Side-chain requirements of a nanobody against a DUF4258 domain-containing protein

A surface that mixes carboxylates with nonpolar side chains poses a chemical problem: a binder must cover the hydrophobic groups without stranding the charged ones, which need water or hydrogen-bonding partners. The site considered here, on a DUF4258 domain-containing protein from the Bacteroidota/Chlorobiota group, is such a surface. All structures and binding effects described come from computation, and none has been measured in the laboratory.

Target sequence: MPPPGGRHLGRRRNRGASERPDGIPMQSRLKLRRHAQERRFKRDIRRDEIREVLENGEVIEERPEATPFPKYTMLGWTRYGSRPLHVVAADDEQKDVTYVLTVYEPDPDLWTDDFREKRD

Starting nanobody sequence: QVQLVESGGGLVQPGGSLRLSCAASRSTNRILRMGWYRQAPGKERESVASHYFLGSINYADSVKGRFTISRDNAKNTVYLQMNSLKPEDTAVYYCTTRLFFNPRLSWGQGTQVTVSS

This is the structural model for those sequences.
Amino acid sequence: MPPPGGRHLGRRRNRGASERPDGIPMQSRLKLRRHAQERRFKRDIRRDEIREVLENGEVIEERPEATPFPKYTMLGWTRYGSRPLHVVAADDEQKDVTYVLTVYEPDPDLWTDDFREKRD
Amino acid sequence: QVQLVESGGGLVQPGGSLRLSCAASRSTNRILRMGWYRQAPGKERESVASHYFLGSINYADSVKGRFTISRDNAKNTVYLQMNSLKPEDTAVYYCTTRLFFNPRLSWGQGTQVTVSS
Repeated sequence: MPPPGGRHLGRRRNRGASERPDGIPMQSRLKLRRHAQERRFKRDIRRDEIREVLENGEVIEERPEATPFPKYTMLGWTRYGSRPLHVVAADDEQKDVTYVLTVYEPDPDLWTDDFREKRD
Repeated sequence: QVQLVESGGGLVQPGGSLRLSCAASRSTNRILRMGWYRQAPGKERESVASHYFLGSINYADSVKGRFTISRDNAKNTVYLQMNSLKPEDTAVYYCTTRLFFNPRLSWGQGTQVTVSS
């Protein structure tokens, strides 16, 4: 019995050299954990918005003690600049993958006006 | 790509100290993690210490209390102060960097640290 075959079956877009079939640059692989998928559906947050925050945002929190991988929180403002998002991510250095653990629009009652720090 | 310039390795007696330095050529504020790996003969590379942009730090259990990592974000430079060195710390030490949302590490050429009588 041959193993299950093909995915990425000649599905090529017009891209620069070495682009992945799914359009992600060769910088990283992005995987959303189950809680992040549930959160983004509830909040109508698109995968490309999450990628934009990770690529262009500002780190606001780090949890190096987290297991199995150290975590960090990125703050970014999605398209049109009107919607703050926090993306919690962890990097698996051995597999060259960034996991998105959760994503949310920060609560202004819990965060400072710039959404960088928790209120006391 | 980020180019890394390492310094500070050498030969030292047990109980001694060394300070490693590593400067990254890229001057942006987008370097999330700077750190050190080491590889002893016949062993796999292992993470020794990591310093994140906001100051979070992670150490291998084997070096906690003896090694101190520090980072100057303005100079994109990371330091590793190694105190109370033991023969088992003998390895090639590699400076590493990671940009935000880029899990691939950039690696320096490595510097030999030898702890021997």

Numbering runs sequentially along each chain and follows no antibody scheme. Initially, the nanobody's CDR2 lies along the target strand from V59 to E62, while CDR3 reaches the helix bearing R51 and E55 and the acidic stretch around E93 and D96. Each variant is made from the working design, the best one so far, and compared with it.

(1) F53T, in CDR2, leaves predicted binding about the same. The phenylalanine rests against target V59 and hydrogen-bonds through its backbone to target E62. Threonine offers less nonpolar surface, but the variant cannot be placed reliably, so the fate of these contacts is unknown. The edit is not kept.

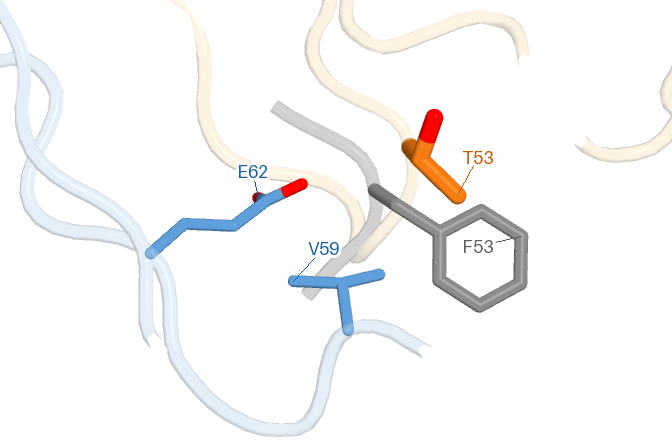
F53T near target V59 and E62, with the old side chain in gray, the new one in orange and target residues in blue. Only one of the repeated predictions is pictured each time, with dashes for its possible hydrogen bonds; some don't hold up in repeat predictions, and the text doesn't count them.

(2) N102H, in CDR3, makes no appreciable difference to the modelled interaction. The asparagine has no persistent partner on the target, so there may be little to lose. The histidine variant's position is uncertain, and asparagine stays.

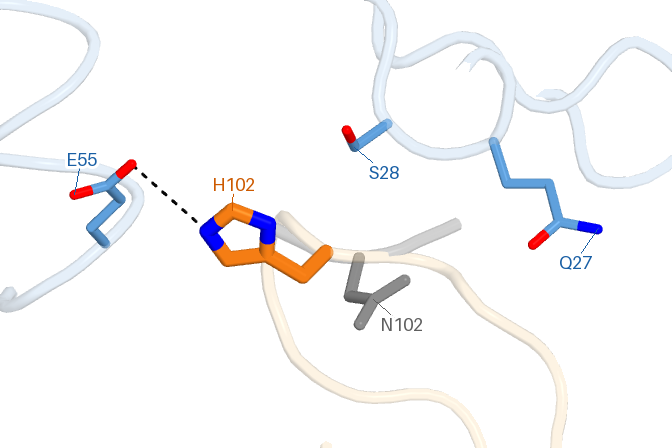
N102H with target Q27, S28 and E55.

(3) With L105I, in CDR3, the nanobody is predicted to bind about as well as before. Its pose moves, but isoleucine lies against target E93 just as leucine does. Neither side chain can hydrogen-bond to a carboxylate, which may explain their equivalence. Leucine is retained.

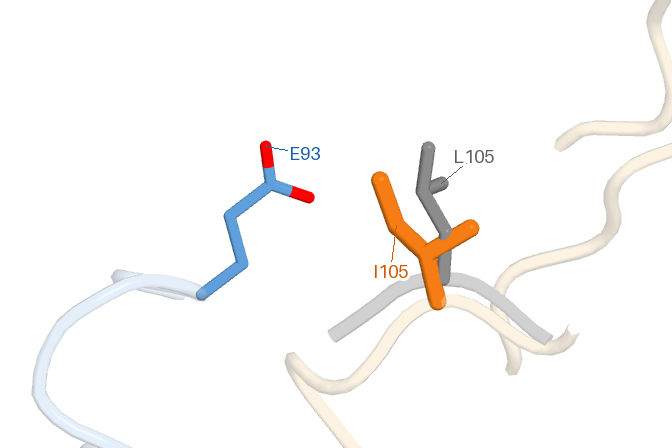
L105I beside target E93, with the old binder superposed on the new pose.

(4) N102L has little effect on the predicted stability of the complex. Unlike the asparagine, leucine finds a partner in target Q27. The nanobody shifts, however, losing the backbone hydrogen bond from its S56 to target E62 and the packing of its R104 against target D96. Gain and loss may cancel, and the edit is dropped.

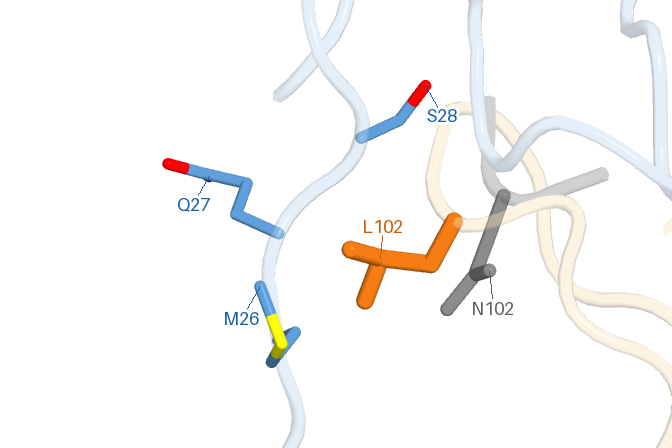
N102L with target M26, Q27 and S28, the old binder overlaid on the new pose.

(5) R104Y, in CDR3, leaves the modelled interface about as good as it was. Arginine lies against target D96 and forms a salt bridge that neutral tyrosine cannot reproduce. That charge pair may therefore contribute little, although the variant has no dependable structure to confirm this. Arginine remains.

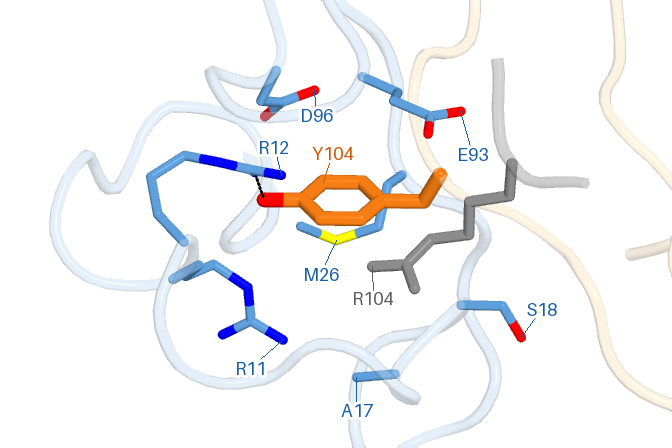
R104Y with target residues including M26, E93 and D96.

(6) L54W, in CDR2, is predicted to diminish binding. The binder's leucine lies along target V59, I60, E61 and E62, and its backbone hydrogen-bonds to E62. No reliable pose emerges with tryptophan. A large, rigid indole may fit this strand poorly, and the edit is rejected.

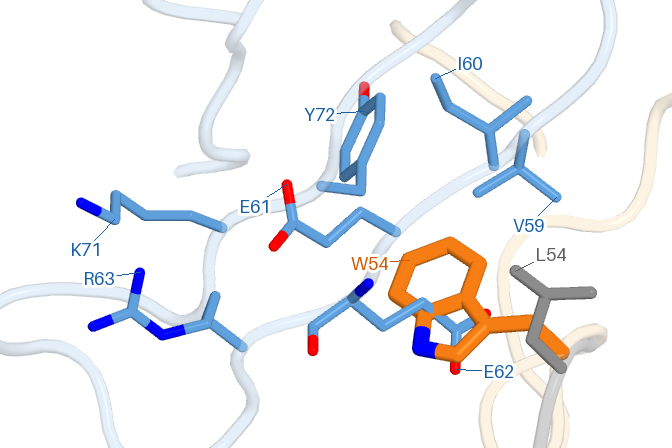
L54W by target V59 to E62 and Y72, with the variant superposed on the earlier pose.

(7) With L54Y, the modelled interaction gets weaker. Tyrosine is smaller than tryptophan and carries a hydroxyl that could in principle pair with a target glutamate, yet its placement is also unresolved. Neither flat ring seems to replace leucine's fit along the strand, so leucine stays.

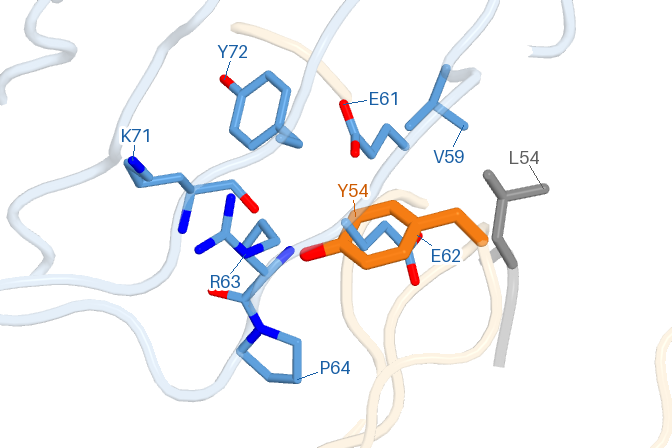
L54Y by target V59, E61, E62 and Y72, with the variant overlaid on the earlier pose.

(8) F101Q, in CDR3, is predicted to destabilize the complex. The phenylalanine sits among target S28, L30, R51, L54, E55 and T98, where two leucines and the carbon portions of polar side chains offer nonpolar surface. The glutamine variant has no well-defined pose. An amide is probably costly to bury here, and the edit is discarded.

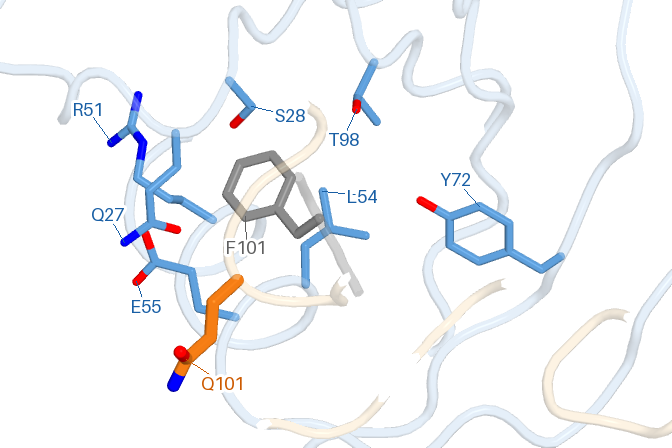
F101Q near target S28, R51, L54, E55 and T98, with the variant placed on the earlier pose.

(9) The F101T variant is predicted to bind worse. Its contacts cannot be established, but threonine is short and partly polar, and it plausibly covers little of the helix surface around target L54 that the ring occupies. It is not adopted.

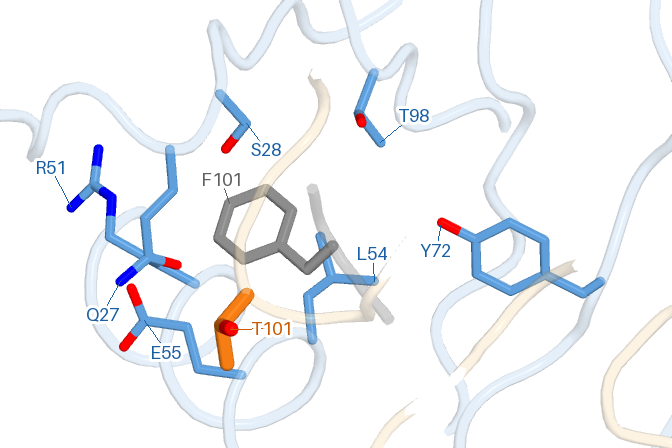
F101T near target R51, L54, E55 and T98, with the variant placed on the earlier pose.

(10) With F101H, the modelled interface deteriorates. Histidine keeps an aromatic ring but adds polar nitrogens, and again no trustworthy pose results. Taken with glutamine and threonine, this suggests that polarity is unwelcome beside the target helix. Phenylalanine is retained.

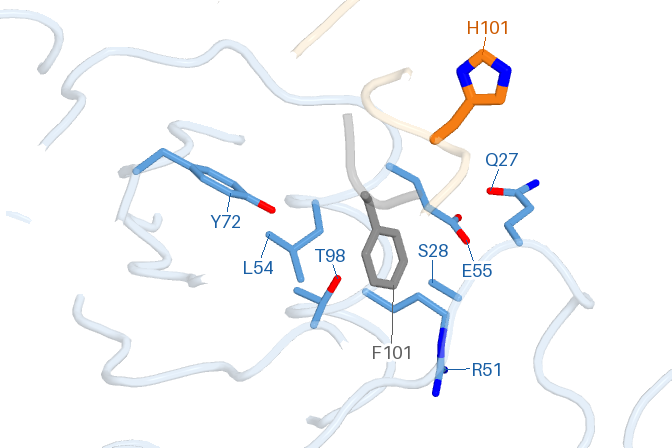
F101H near target R51, L54, E55 and Y72, with the variant placed on the earlier pose.

(11) L54I is predicted to diminish binding. Isoleucine matches leucine in size and hydrophobicity but branches closer to the backbone, which might disturb the fit along the target strand or the backbone bond to target E62. This remains conjecture, since the variant's pose is uncertain, but shape appears to matter. The edit is set aside.

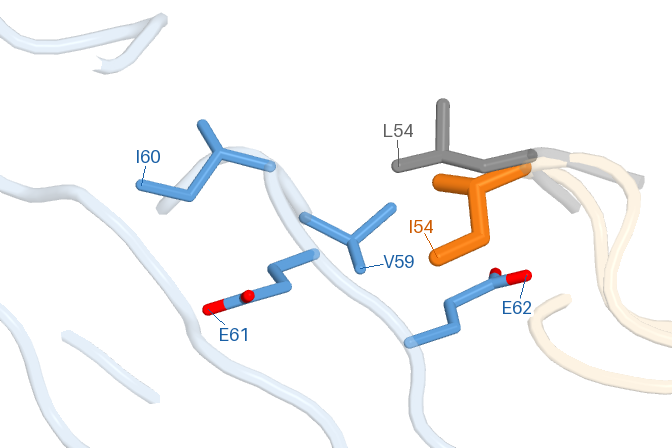
L54I along target V59, I60, E61 and E62, with the variant superposed on the earlier pose.

(12) L32S, in CDR1, is predicted to boost binding greatly. Leucine leans on target Y72, whereas serine hydrogen-bonds to target E62. The nanobody repositions, and its F100 also comes against E62. It gives up the hydrogen bond from its R30 to the target G57 backbone, the backbone bond from its S56 to E62, and the packing of its R98 on target E93. A small hydroxyl side chain may both suit the glutamate and make room for better seating. This variant becomes the working design.

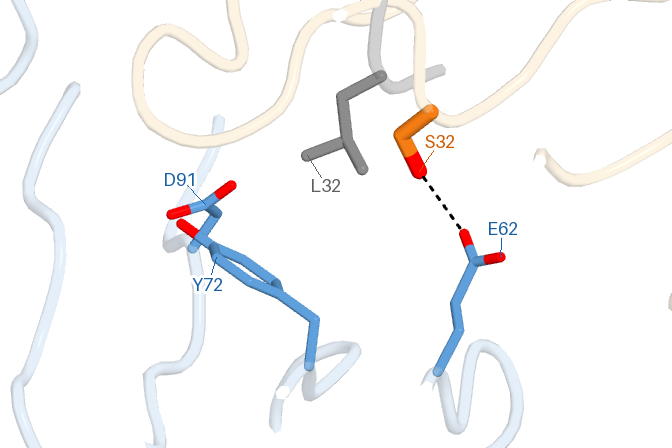
L32S with target E62, Y72 and D91.

(13) L105T is predicted to stabilize the complex. In the current pose leucine only grazes target E93, while threonine hydrogen-bonds to it through both side chain and backbone. The hydroxyl, which leucine and isoleucine lack, probably accounts for the gain. It comes despite the loss of a hydrogen bond from binder R30 to the target E55 backbone and of the salt bridge between binder R98 and E93. The working design is now L32S/L105T.

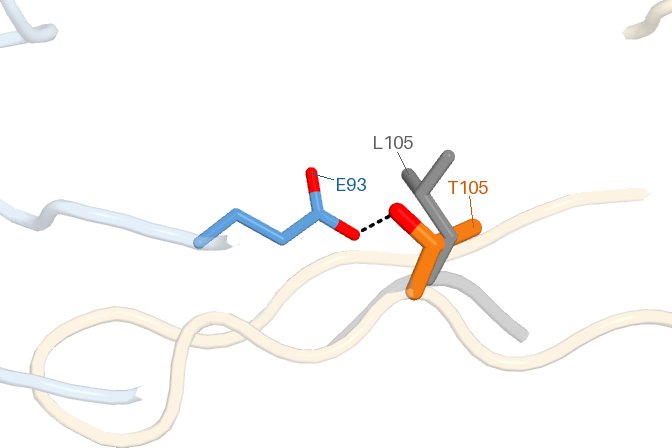
L105T beside target E93.

(14) With Y52N, in CDR2, the modelled interaction gets much weaker. The tyrosine lies against target E62 and P64, and aromatic faces generally pair well with proline rings. Asparagine is probably too small and polar to supply that surface, though the variant cannot be positioned with confidence. Tyrosine stays.

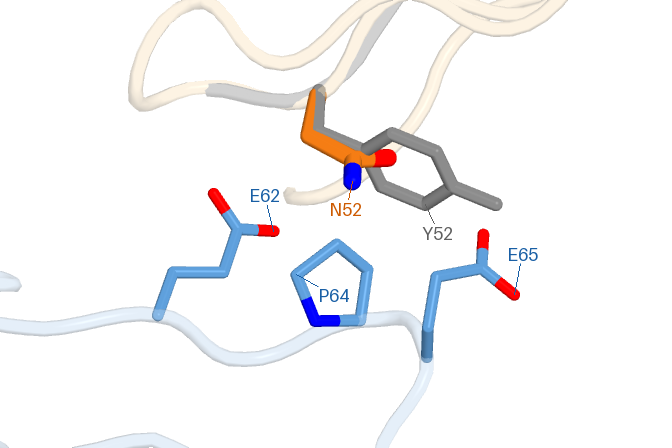
Y52N near target E62, P64 and E65, with the variant overlaid on the earlier pose.

(15) The F101L variant is predicted to bind better. Phenylalanine here contacts target L30, R51, L54, E55 and T98, with backbone hydrogen bonds to Y72 and D91. Leucine keeps only the packing on target L54 and E55. As the pose adjusts, binder R30 regains its bond to the target E55 backbone and meets N56, and binder R98 settles against target E93. Binder S32, Y52 and F100 lose their contacts with target E62. The contacts alone do not explain the gain, but leucine preserves the nonpolar character that the polar replacements lacked in the starting design. The working design becomes L32S/F101L/L105T.

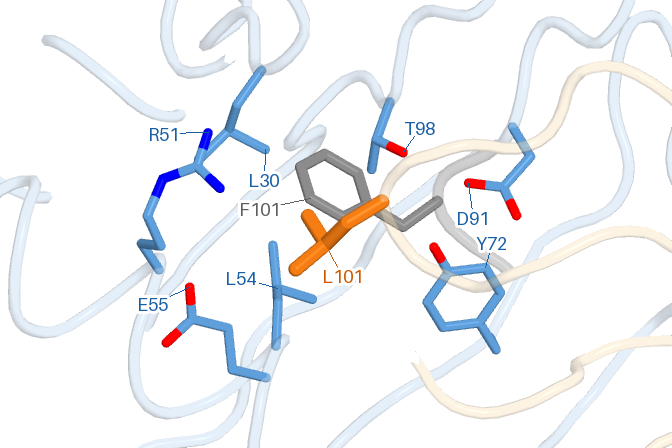
F101L with target L30, R51, L54, E55, Y72, D91 and T98.

(16) F100L, in CDR3, is predicted to destabilize the complex severely. Phenylalanine spans target V59, Y72 and M74, whereas leucine reaches only V59. The nanobody moves, so that its R33 forms a salt bridge and its Y37 a hydrogen bond with target E93. Meanwhile its R30 leaves target E55 and N56, and its R98 leaves E93. The new polar pairs apparently cannot compensate, suggesting that this patch needs the breadth of a ring. The edit is rejected.

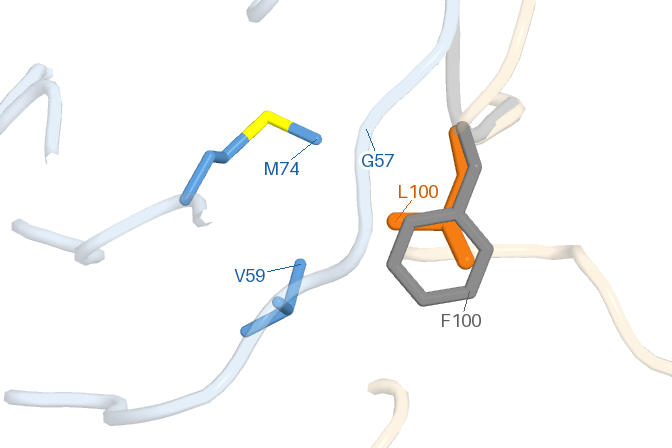
F100L near target G57, V59 and M74, with the old binder superposed on the new pose.

(17) With P103L, in CDR3, the modelled interface deteriorates sharply. Proline nestles against target D91, E93, D96 and V97. Leucine trades V97 for S28 and makes backbone hydrogen bonds to target S28 and D96, while binder R30, G55 and L101 gain backbone bonds to the target as well. However, binder R104 loses its hold on target D96, and R30 leaves target N56. The contacts do not readily explain so large a decline, and proline's restraint of the loop may be what matters. Proline is kept.

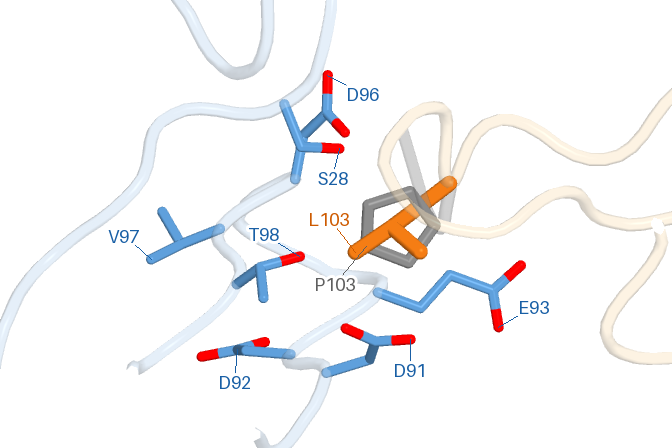
P103L with target S28, D91, E93, D96 and V97.

(18) F53S is predicted to diminish binding greatly. Serine keeps the backbone hydrogen bond to target E62 and adds one from its hydroxyl, but loses the ring's contact with target V59. In the altered pose, binder R33 and Y37 engage target E93, while binder P103 comes away from target D91, D96 and V97. Since threonine was neutral in the starting design, the ring's value may depend on the pose, or threonine's methyl may partly stand in for it. The edit is not adopted.

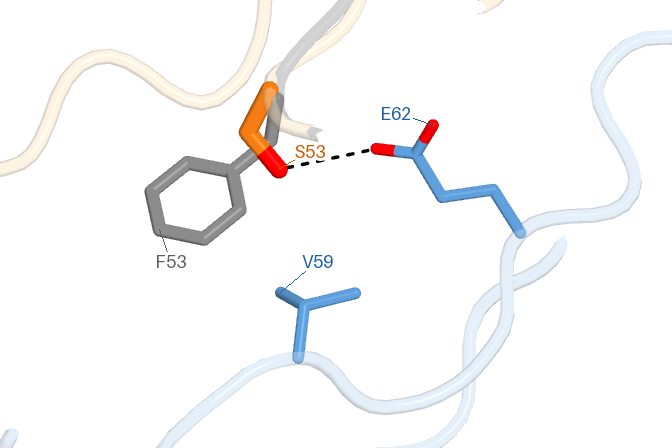
F53S with target V59 and E62.

The best design overall is L32S/F101L/L105T, which is predicted to bind far better than the starting nanobody and has a confidently modelled interface.

Final nanobody sequence: QVQLVESGGGLVQPGGSLRLSCAASRSTNRISRMGWYRQAPGKERESVASHYFLGSINYADSVKGRFTISRDNAKNTVYLQMNSLKPEDTAVYYCTTRLFLNPRTSWGQGTQVTVSS

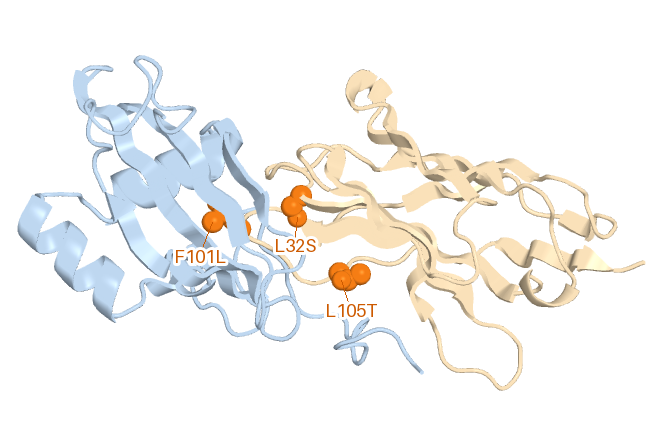
The final complex, with the target in pale blue, the binder in pale orange and the side chains that differ from the start as orange spheres.

The predictions favor a binder that covers this target's nonpolar surfaces with well-fitted side chains. Binder F100 supplies a broad ring for target V59, Y72 and M74. In CDR2, Y52 covers target P64, while F53 and L54 pack on target V59 and hydrogen-bond to E62 through their backbones. Position 101 does best with leucine against L54 and E55 of the target helix, and proline suits position 103, beside target D91, D96 and V97.

Small hydroxyl side chains are favored at two positions. Threonine at 105 hydrogen-bonds to target E93. Serine at 32 gives a large predicted gain, and because its bond to target E62 is absent from the final model, its small size may be the lasting advantage. Binder N102 and R104 contact target D96 in the final model, but both tolerated replacement in the starting design.

The predictions argue against the aromatic and beta-branched replacements tried at binder position 54, polar side chains at 101, smaller ones at 52 and 100, serine at 53 and leucine at 103. Above all, they discourage accepting extra hydrogen bonds or salt bridges at the expense of the packing on target V59, Y72 and M74 or the seating of CDR3 against target D96.